Antibody Fv variants against the Sm domain of chicken enhancer of mRNA-decapping protein 3

The surface this Fv covered on the Sm domain of chicken enhancer of mRNA-decapping protein 3 had three parts: the N-terminal tail, a strand-loop-strand segment near the middle of the sequence, and a largely hydrophobic stretch toward the C terminus. All structures and outcomes here were computed, not measured.

Target sequence: MATDWLGSIVSINCGESLGVYQGRVSAVDQVSQTISLTRPFHNGVKCLVPEVTFRAGDITELKILEIP

Starting design: VH: QVQLVQSGAEVKKPGASVKVSCKASGYTSNFYSLNWVRQAPGQGLEWMGDIISGSDYTQYDKKFQGRVTMTRDTSISTAYMELSRLRSDDTAVYYCARDDLLAPSGIPELVWGQGTTVTVSS VL: DIQMTQSPSFLSASVGDRVTITCRASQGINNRLAWYQQKPEKAPKRLIYAASALQSGVPSRFSGSGSGTEFTLTISSLQPEDFATYYCQQGYSRTSTFGQGTKLEIK

Predicted starting complex, target first:
Amino acid sequence: MATDWLGSIVSINCGESLGVYQGRVSAVDQVSQTISLTRPFHNGVKCLVPEVTFRAGDITELKILEIP
Amino acid sequence: QVQLVQSGAEVKKPGASVKVSCKASGYTSNFYSLNWVRQAPGQGLEWMGDIISGSDYTQYDKKFQGRVTMTRDTSISTAYMELSRLRSDDTAVYYCARDDLLAPSGIPELVWGQGTTVTVSS
Amino acid sequence: DIQMTQSPSFLSASVGDRVTITCRASQGINNRLAWYQQKPEKAPKRLIYAASALQSGVPSRFSGSGSGTEFTLTISSLQPEDFATYYCQQGYSRTSTFGQGTKLEIK
């Protein structure tokens, strides 16, 4: 019943050490318990990699900024 | 363990509104949806809509668009579903269901409230 | 927009039988399908998520398979407590939909 939020712009807070990421949700995998972002920004700076993947255990807070 | 407790049964007349509450207690996840699902007597499950953590963004099935409002008050861990302009075919059991899409435990969980019977009769 | 069609609508089987219920989506939904069991006057219970992942606490006689548009729920050896109605549900689109249900009766 859960809808994943593919294509949404989100902000993912990974805590003080790892900081905050923003990007467009490209995948939500319930089996691996991960979420992936394309075109990611880290602490406001564009990441060099095209995609980052987060484990649920590393996420402190997730906010949806924009729906497609 | 998350538990969901819903408000009590309601009897309404056609044209009225009903607001059902769903209070959460226990451990919570970082990314979840709070869904509302109804079931008319002898019928199947019908998804009405959800509200997701982090933004209060809602999505409604088009059948209910314009008549349903889903909200939450995070300070008291309570979600609400309000259905307006009630008709007799809105008679159903209304469930809230919390789907922990991403759980720190690594195991996604889905928890249901006990259901709220809403009867619409003249 | 995504229609979910279950087959069969009713099924009668004996304890120990292998039971298969199918679900068809009107468009591709990847693996975003869940299976639910509901007993009378109770809230549904999720058995399977992500098409084939077994929910914690669900007996291993339940299994799910499929992707895209065709999905199956299998009970490898039917037990008396499996008398229930079963629903599939897509979680691919922004608005989720349930199948119409399959009532499983024990002979």
């Amino acid at each position: 019943m859960a809808t994943d939020w593919l294509g949404s712009i989100v902000s993912i807070n990974c805590g003080e050490s790892l900081g905050v990421y923003q990007g467009r949700v490209s995948a939500v995998d319930q089996v691996s318990q991960t979420i992936s972002l394309t075109r990611p920004f880290h602490n406001g700076v564009k990441c060099l990699v095209p995609e980052v993947t987060f484990r649920a255990g590393d996420i402190t807070e997730l906010k949806i900024l924009e729906i497609p | 363990q998350v538990q969901l407790v819903q408000s009590g049964a309601e009897v309404k007349k056609p044209g009225a509104s009903v607001k059902v509450s769903c209070k959460a207690s226990g451990y919570t996840s970082n990314f979840y949806s709070l869904n509302w699902v109804r079931q008319a007597p002898g019928q199947g499950l019908e998804w009405m809509g959800d509200i997701i953590s982090g933004s209060d963004y809602t999505q409604y099935d088009k059948k209910f668009q314009g008549r349903v409002t889903m909200t939450r008050d995070t300070s008291i861990s309570t979600a609400y579903m309000e259905l307006s302009r009630l008709r007799s075919d809105d008679t159903a059991v209304y469930y809230c269901a919390r789907d922990d899409l991403l759980a720190p435990s690594g195991i996604p969980e889905l928890v249901w409230g006990q259901g709220t019977t809403v009867t619409v009769s003249s | 927009d995504i229609q979910m069609t279950q087959s069969p609508s009713f099924l009668s089987a004996s304890v120990g039988d292998r039971v298969t219920i199918t679900c068809r989506a009107s468009q591709g939904i990847n693996n975003r399908l869940a299976w639910y069991q509901q007993k009378p006057e109770k809230a549904p219970k999720r058995l399977i998520y992500a098409a084939s992942a077994l929910q914690s606490g669900v007996p291993s006689r339940f299994s799910g398979s499929g992707s895209g548009t065709e999905f199956t729920l299998t009970i490898s050896s039917l037990q008396p407590e499996d008398f229930a109605t079963y629903y599939c549900q897509q979680g691919y689109s922004r608005t989720s939909t349930f199948g119409q249900g399959t009532k499983l009766e024990i002979k």

Numbering is sequential along each chain, and binder residues are marked heavy or light. In the starting model, target Met1 reached in between the two variable domains. Heavy CDR1 and CDR2 covered target Trp5 and the C-terminal stretch, while heavy CDR3 lay along the segment around target Gln33. This design served as the first lead, and each variant was made from the current lead and compared with it.

The first variant was heavy I52S, replacing a CDR2 isoleucine that rested against target Trp5 and Ile64. Its predicted binding was far worse than that of the current lead. The Fv could not be placed reliably, so there were no new contacts to read. Serine is small and polar, and probably could not fill the space between those two hydrophobic side chains.

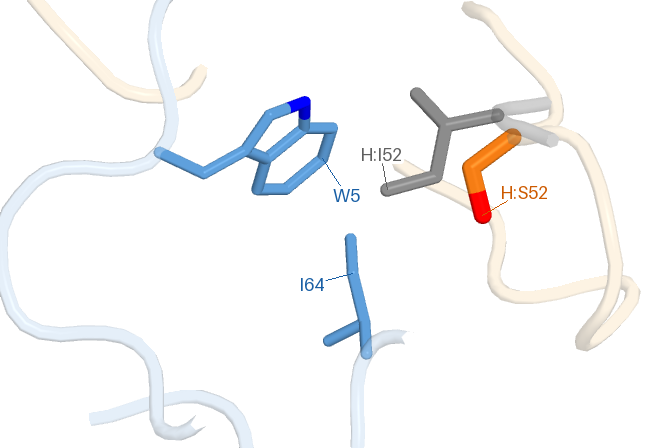
Heavy I52S overlaid near target Trp5 and Ile64, with the old side chain gray, the new one orange and target residues blue. Throughout, dashed lines are the polar contacts of just the one model drawn; the text counts only contacts that most of the models share.

Heavy Y57G/A103V changed a CDR2 tyrosine that touched target Trp5 and Ile67, and a CDR3 alanine whose backbone hydrogen-bonded to target Gln33. The modelled interface was plausibly about as stable as before, and the lead stayed. Heavy Gly57 made no consistent contact, while heavy Val103 kept the backbone bond. The Fv shifted, giving target Met1 backbone hydrogen bonds from heavy Ser33 and Asp50, but losing some packing and bringing heavy Asp50 near the like charge of target Asp4. Gains and losses may have cancelled.

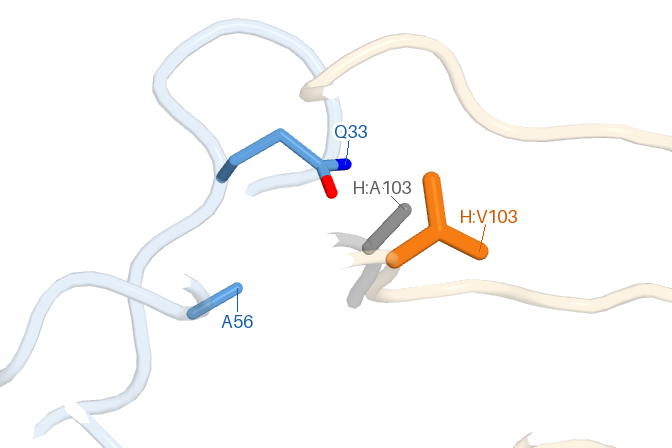
Heavy A103V with target Gln33 and Ala56.

Light Y92W enlarged a CDR3 aromatic residue that only grazed target Asp4. The replacement was estimated to leave binding essentially unchanged and was not kept. The tryptophan just brushed target Thr3, and heavy Phe31 picked up target Ile59. Neither ring at light position 92 seemed to bury enough surface to matter.

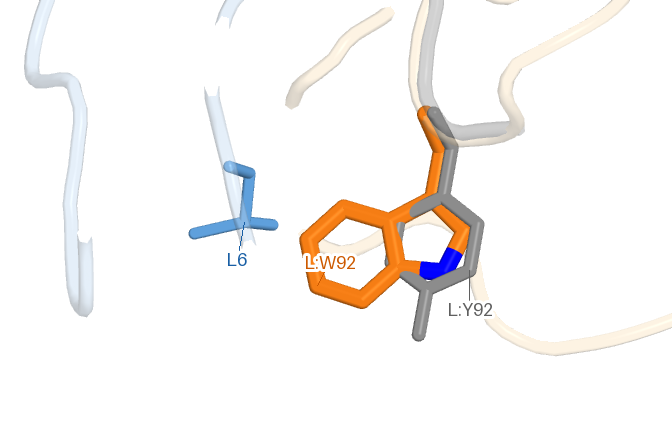
Light Y92W with target Leu6.

Heavy L101I/L110V altered two CDR3 leucines. Heavy Leu101 had contacted target Ala2 and bonded through its backbone to target Gln33, and heavy Leu110 had leaned on target Met1. The prediction placed this variant above the current lead, so both replacements were carried forward. Heavy Ile101 now lay against target Trp5 and Gln30, with backbone bonds to target Gln30 and Gln33, whereas heavy Val110 hardly reached the methionine. Target Trp5 also gained contacts with heavy Ser53 and Leu102, and heavy Phe31 met target Ile59. A closer fit around the tryptophan was a plausible cause, though neither replacement was tested alone.

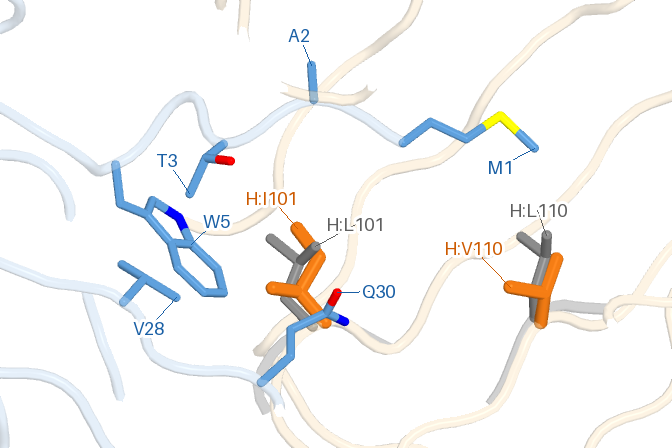
Heavy L101I/L110V with target Met1, Ala2, Trp5 and Gln30.

Heavy F31Y/L102V involved a CDR1 phenylalanine set against target Trp5, Ile59 and Leu62, and a CDR3 leucine touching target Trp5, Val28, Gln33, Thr34 and Ile35. Binding was predicted to be much weaker than for the current lead, and no dependable arrangement of the complex emerged. The tyrosine may have pushed a hydroxyl into a nonpolar patch, or the shorter valine may have left a gap. The two effects could not be separated.

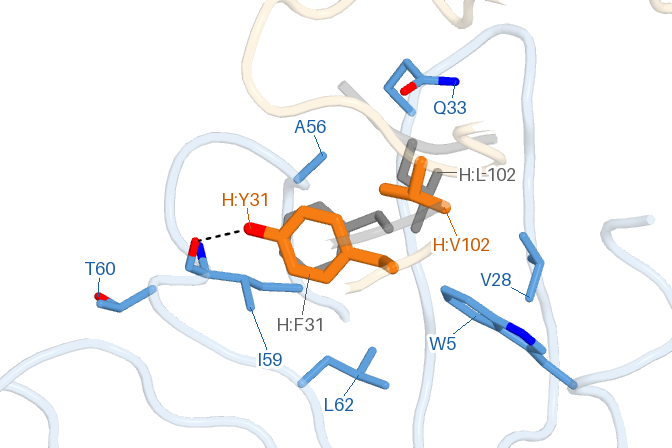
Heavy F31Y/L102V with target Trp5, Val28, Gln33, Ile59 and Leu62.

Light A50F put a ring on a CDR2 alanine that had only glancing contact with target Val31. The computed interface was plausibly far less stable, and the Fv found no convincing position on the target. One reading was that there was too little room beside this target loop for a phenyl group.

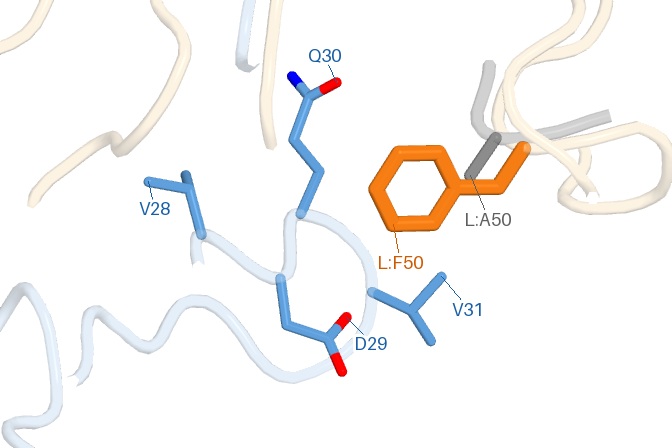
Light A50F with target Val28, Asp29, Gln30 and Val31.

Heavy S53F replaced a CDR2 serine whose backbone hydrogen-bonded to target Trp5. The modelling estimated that it boosted binding, and this variant became the current lead. Heavy Phe53 had no lasting contact with the target, however. Heavy Gly54 also lost its backbone bond to target Ile64, and heavy Ile101 let go of target Gln30. The contacts did not explain the gain.

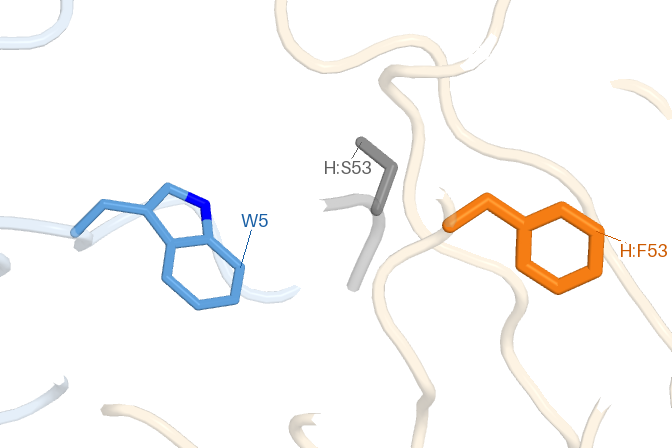
Heavy S53F with target Trp5.

Light R32K/G91S changed a CDR1 arginine bonded to the backbone of target Val28, and a CDR3 glycine whose backbone hydrogen-bonded to target Thr3. The calculation put the pair below the current lead. Light Lys32 preserved the arginine's bond, but light Ser91 pressed on target Met1 and Ala2 in place of bonding to the threonine, and light Gln89 lost its bond to the backbone of target Met1. Crowding of the tail seemed possible, although the lysine could also have contributed.

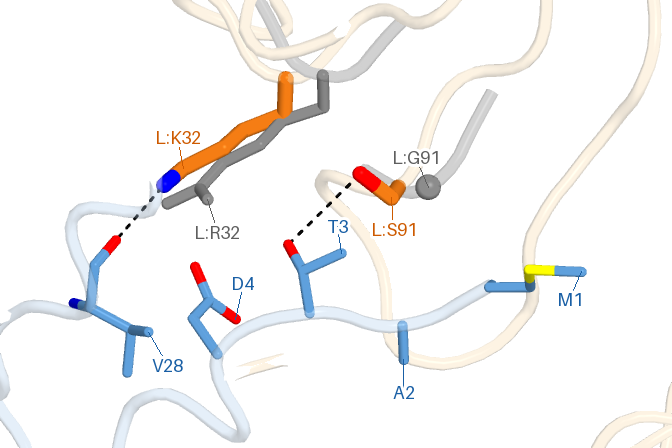
Light R32K/G91S with target Met1, Ala2, Thr3, Asp4 and Val28.

Heavy N35H exchanged a CDR1 asparagine that lined the pocket for target Met1. Expected binding was worse than that of the current lead. The histidine still touched the methionine, but light Ser96 no longer did, and light Gly91 lost a hydrogen bond to target Thr3. The bulkier ring may have nudged the tail away from its light-chain partners.

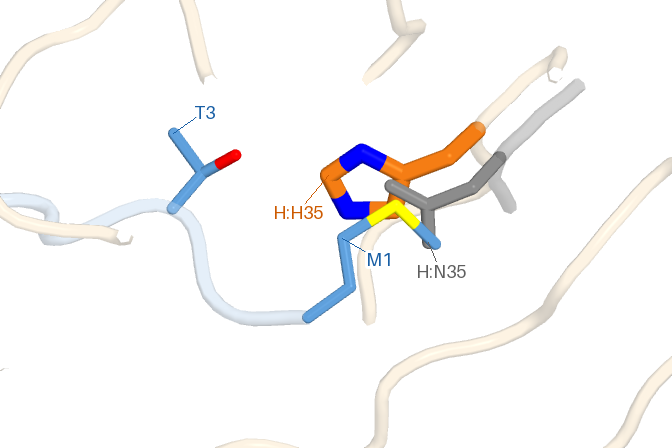
Heavy N35H with target Met1 and Thr3.

The next variant combined heavy A103V with light Y49F. The alanine's backbone had bonded to target Gln33, and the tyrosine, a framework residue, had rested on target Gln30. The predicted interface was plausibly less stable, so the lead stood. Both contacts survived, and heavy Ile101 even regained its backbone bond to target Gln30, leaving no evident reason for the decline. Heavy A103V had appeared earlier in a neutral pair, but with a different partner and lead, so that did not isolate the lost tyrosine hydroxyl as the cause.

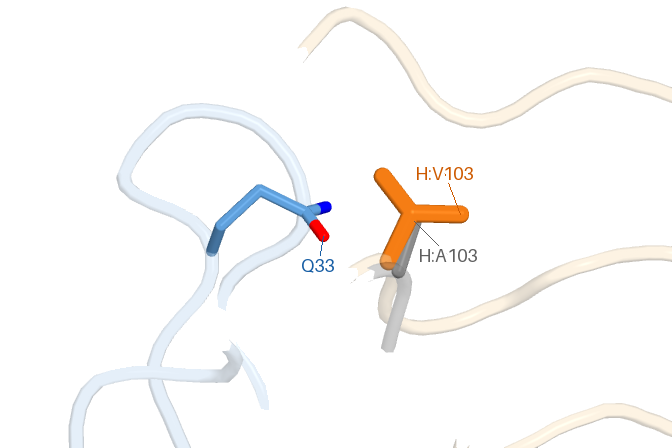
Heavy A103V with target Gln33.

Heavy N30T replaced a CDR1 asparagine that, in the current lead, made no persistent target contact. It was estimated to strengthen binding and was carried forward. Heavy Thr30 sat against target Ile59 and hydrogen-bonded to its backbone, contacts the asparagine had made in the starting design. Heavy Phe31 additionally reached target Ile64, and light Arg32 reached target Thr3. Threonine carries a hydroxyl and a methyl on one short branch, which probably suited a spot offering a backbone partner beside a hydrophobic side chain.

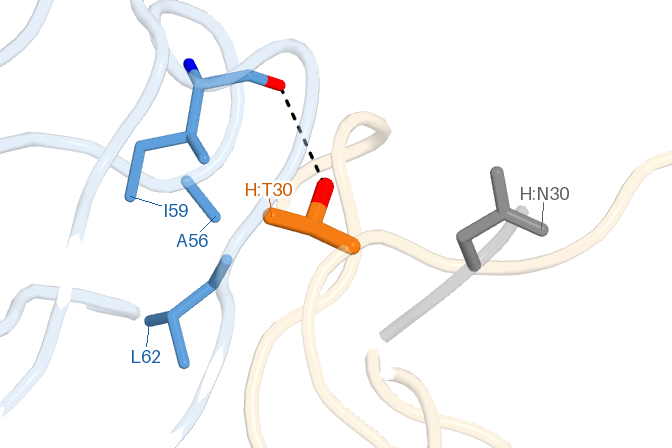
Heavy N30T overlaid near target Ala56, Ile59 and Leu62.

Light G91S was then made alone, at the glycine whose backbone held target Thr3. The prediction ranked it far below the current lead. Light Ser91 contacted target Met1 and kept one bond to the threonine, but the backbone-to-backbone bond was gone. Target Met1 also lost its contacts with light Gln89, Ser96 and Phe98. Together with the earlier pair, this suggested that even a small side chain here disturbed the seating of the tail.

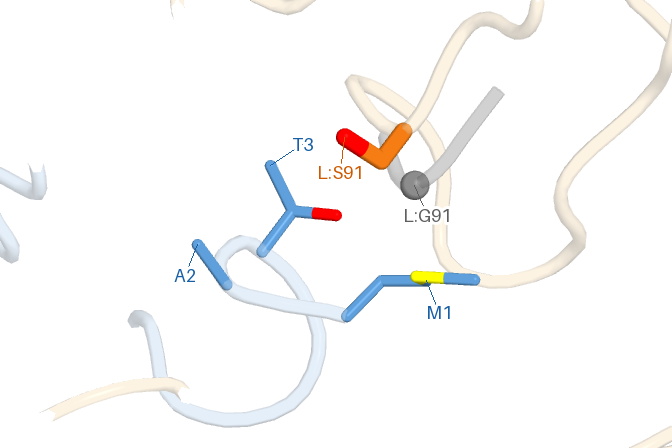
Light G91S with target Met1, Ala2 and Thr3.

Heavy F31V/A103L changed the phenylalanine now lying across target Trp5, Leu62 and Ile64, along with the alanine bonded through its backbone to target Gln33. Computed binding was far poorer than that of the current lead, and the complex was too uncertain to assign contacts. Valine probably could not span the patch that the ring had covered, though the larger leucine might also have interfered. Both variants that altered heavy Phe31 fared badly, but each carried a second replacement.

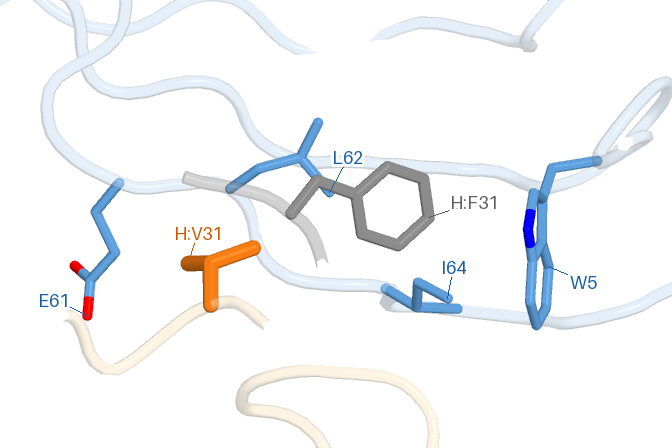
Heavy F31V overlaid near target Trp5, Glu61, Leu62 and Ile64.

Heavy Y57R replaced the CDR2 tyrosine, which by then lay on target Ile64 and Ile67 and hydrogen-bonded to the backbone of target Leu65. The modelled interface was plausibly less stable than the current lead's. Of those partners, heavy Arg57 kept only target Ile67. Elsewhere heavy Leu102 gained target Val28, but heavy Phe31, heavy Asp99 and light Arg32 each lost a contact. A flexible, charged side chain was likely a poor match for the two isoleucines. Glycine had been tolerated here earlier, but alongside another replacement and with a shift that may have compensated.

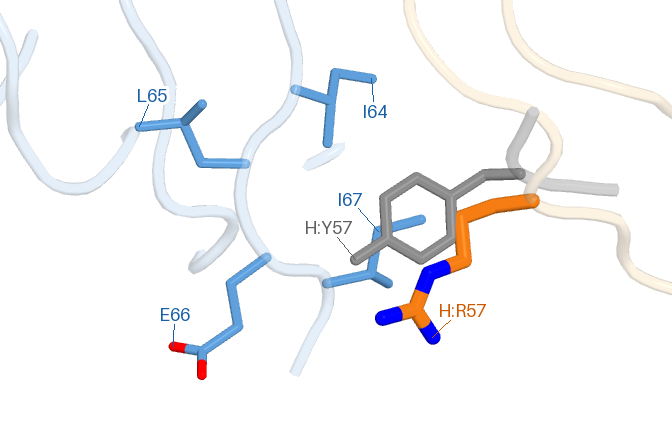
Heavy Y57R with target Ile64, Leu65, Glu66 and Ile67.

Heavy G54A added a methyl group to a CDR2 glycine that skimmed target Lys63. It was estimated to diminish binding sharply. The alanine had no regular target contact, and packing was lost between heavy Thr30 and target Ile59, and from heavy Phe31 and Tyr57 to target Ile64. New contacts from heavy Ala97 and Asp99 to the tail apparently did not make up for this. The loop may have needed glycine's small size or backbone freedom to lie close to the strand.

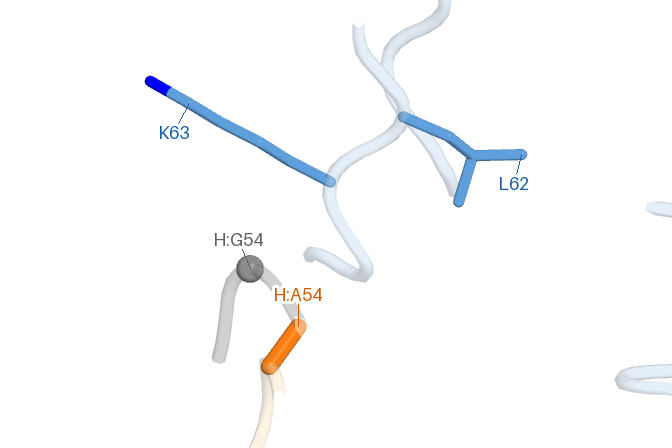
Heavy G54A with target Leu62 and Lys63.

The best design overall carried heavy N30T/S53F/L101I/L110V with an unchanged light chain. Its predicted binding was far better than that of the start, and its interface was modelled with moderate confidence.

Final design: VH: QVQLVQSGAEVKKPGASVKVSCKASGYTSTFYSLNWVRQAPGQGLEWMGDIIFGSDYTQYDKKFQGRVTMTRDTSISTAYMELSRLRSDDTAVYYCARDDILAPSGIPEVVWGQGTTVTVSS VL: DIQMTQSPSFLSASVGDRVTITCRASQGINNRLAWYQQKPEKAPKRLIYAASALQSGVPSRFSGSGSGTEFTLTISSLQPEDFATYYCQQGYSRTSTFGQGTKLEIK

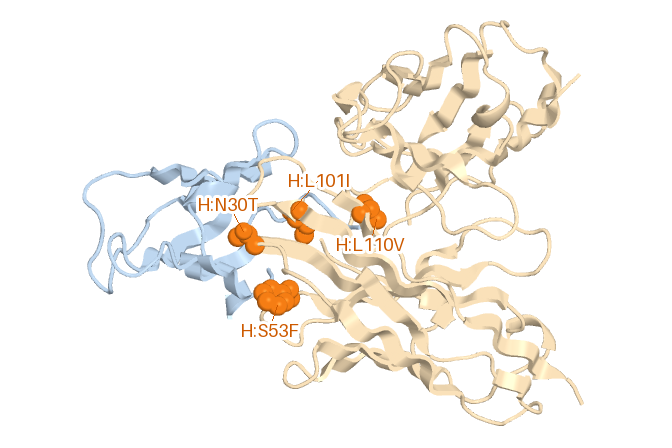
The whole final complex, with the target pale blue, the binder pale orange and side chains that differ from the start as orange spheres.

For this target, the predictions favored hydrophobic cover over target Trp5 and the C-terminal stretch. That meant phenylalanine at heavy 31, isoleucine at heavy 52 and 101, and side chains able both to pack and to bond to target backbone, namely threonine at heavy 30 and tyrosine at heavy 57. Heavy Leu102 covered the middle segment, with the backbone on either side of it holding target Gln33. Heavy Phe53 was also favored, for reasons the contacts left open.

The predictions likewise favored a snug pocket for target Met1, with nonpolar walls such as heavy Val37, heavy Trp112 and light Phe98, and polar partners for its backbone in heavy Ser33, heavy Asn35 and light Gln89. Light Arg32 and Gly91 held target Thr3 nearby. The replacements to avoid were a small polar residue at heavy 52, arginine at heavy 57, and added bulk at heavy 35, heavy 54, light 50 or light 91, even where the original residue seemed to touch very little.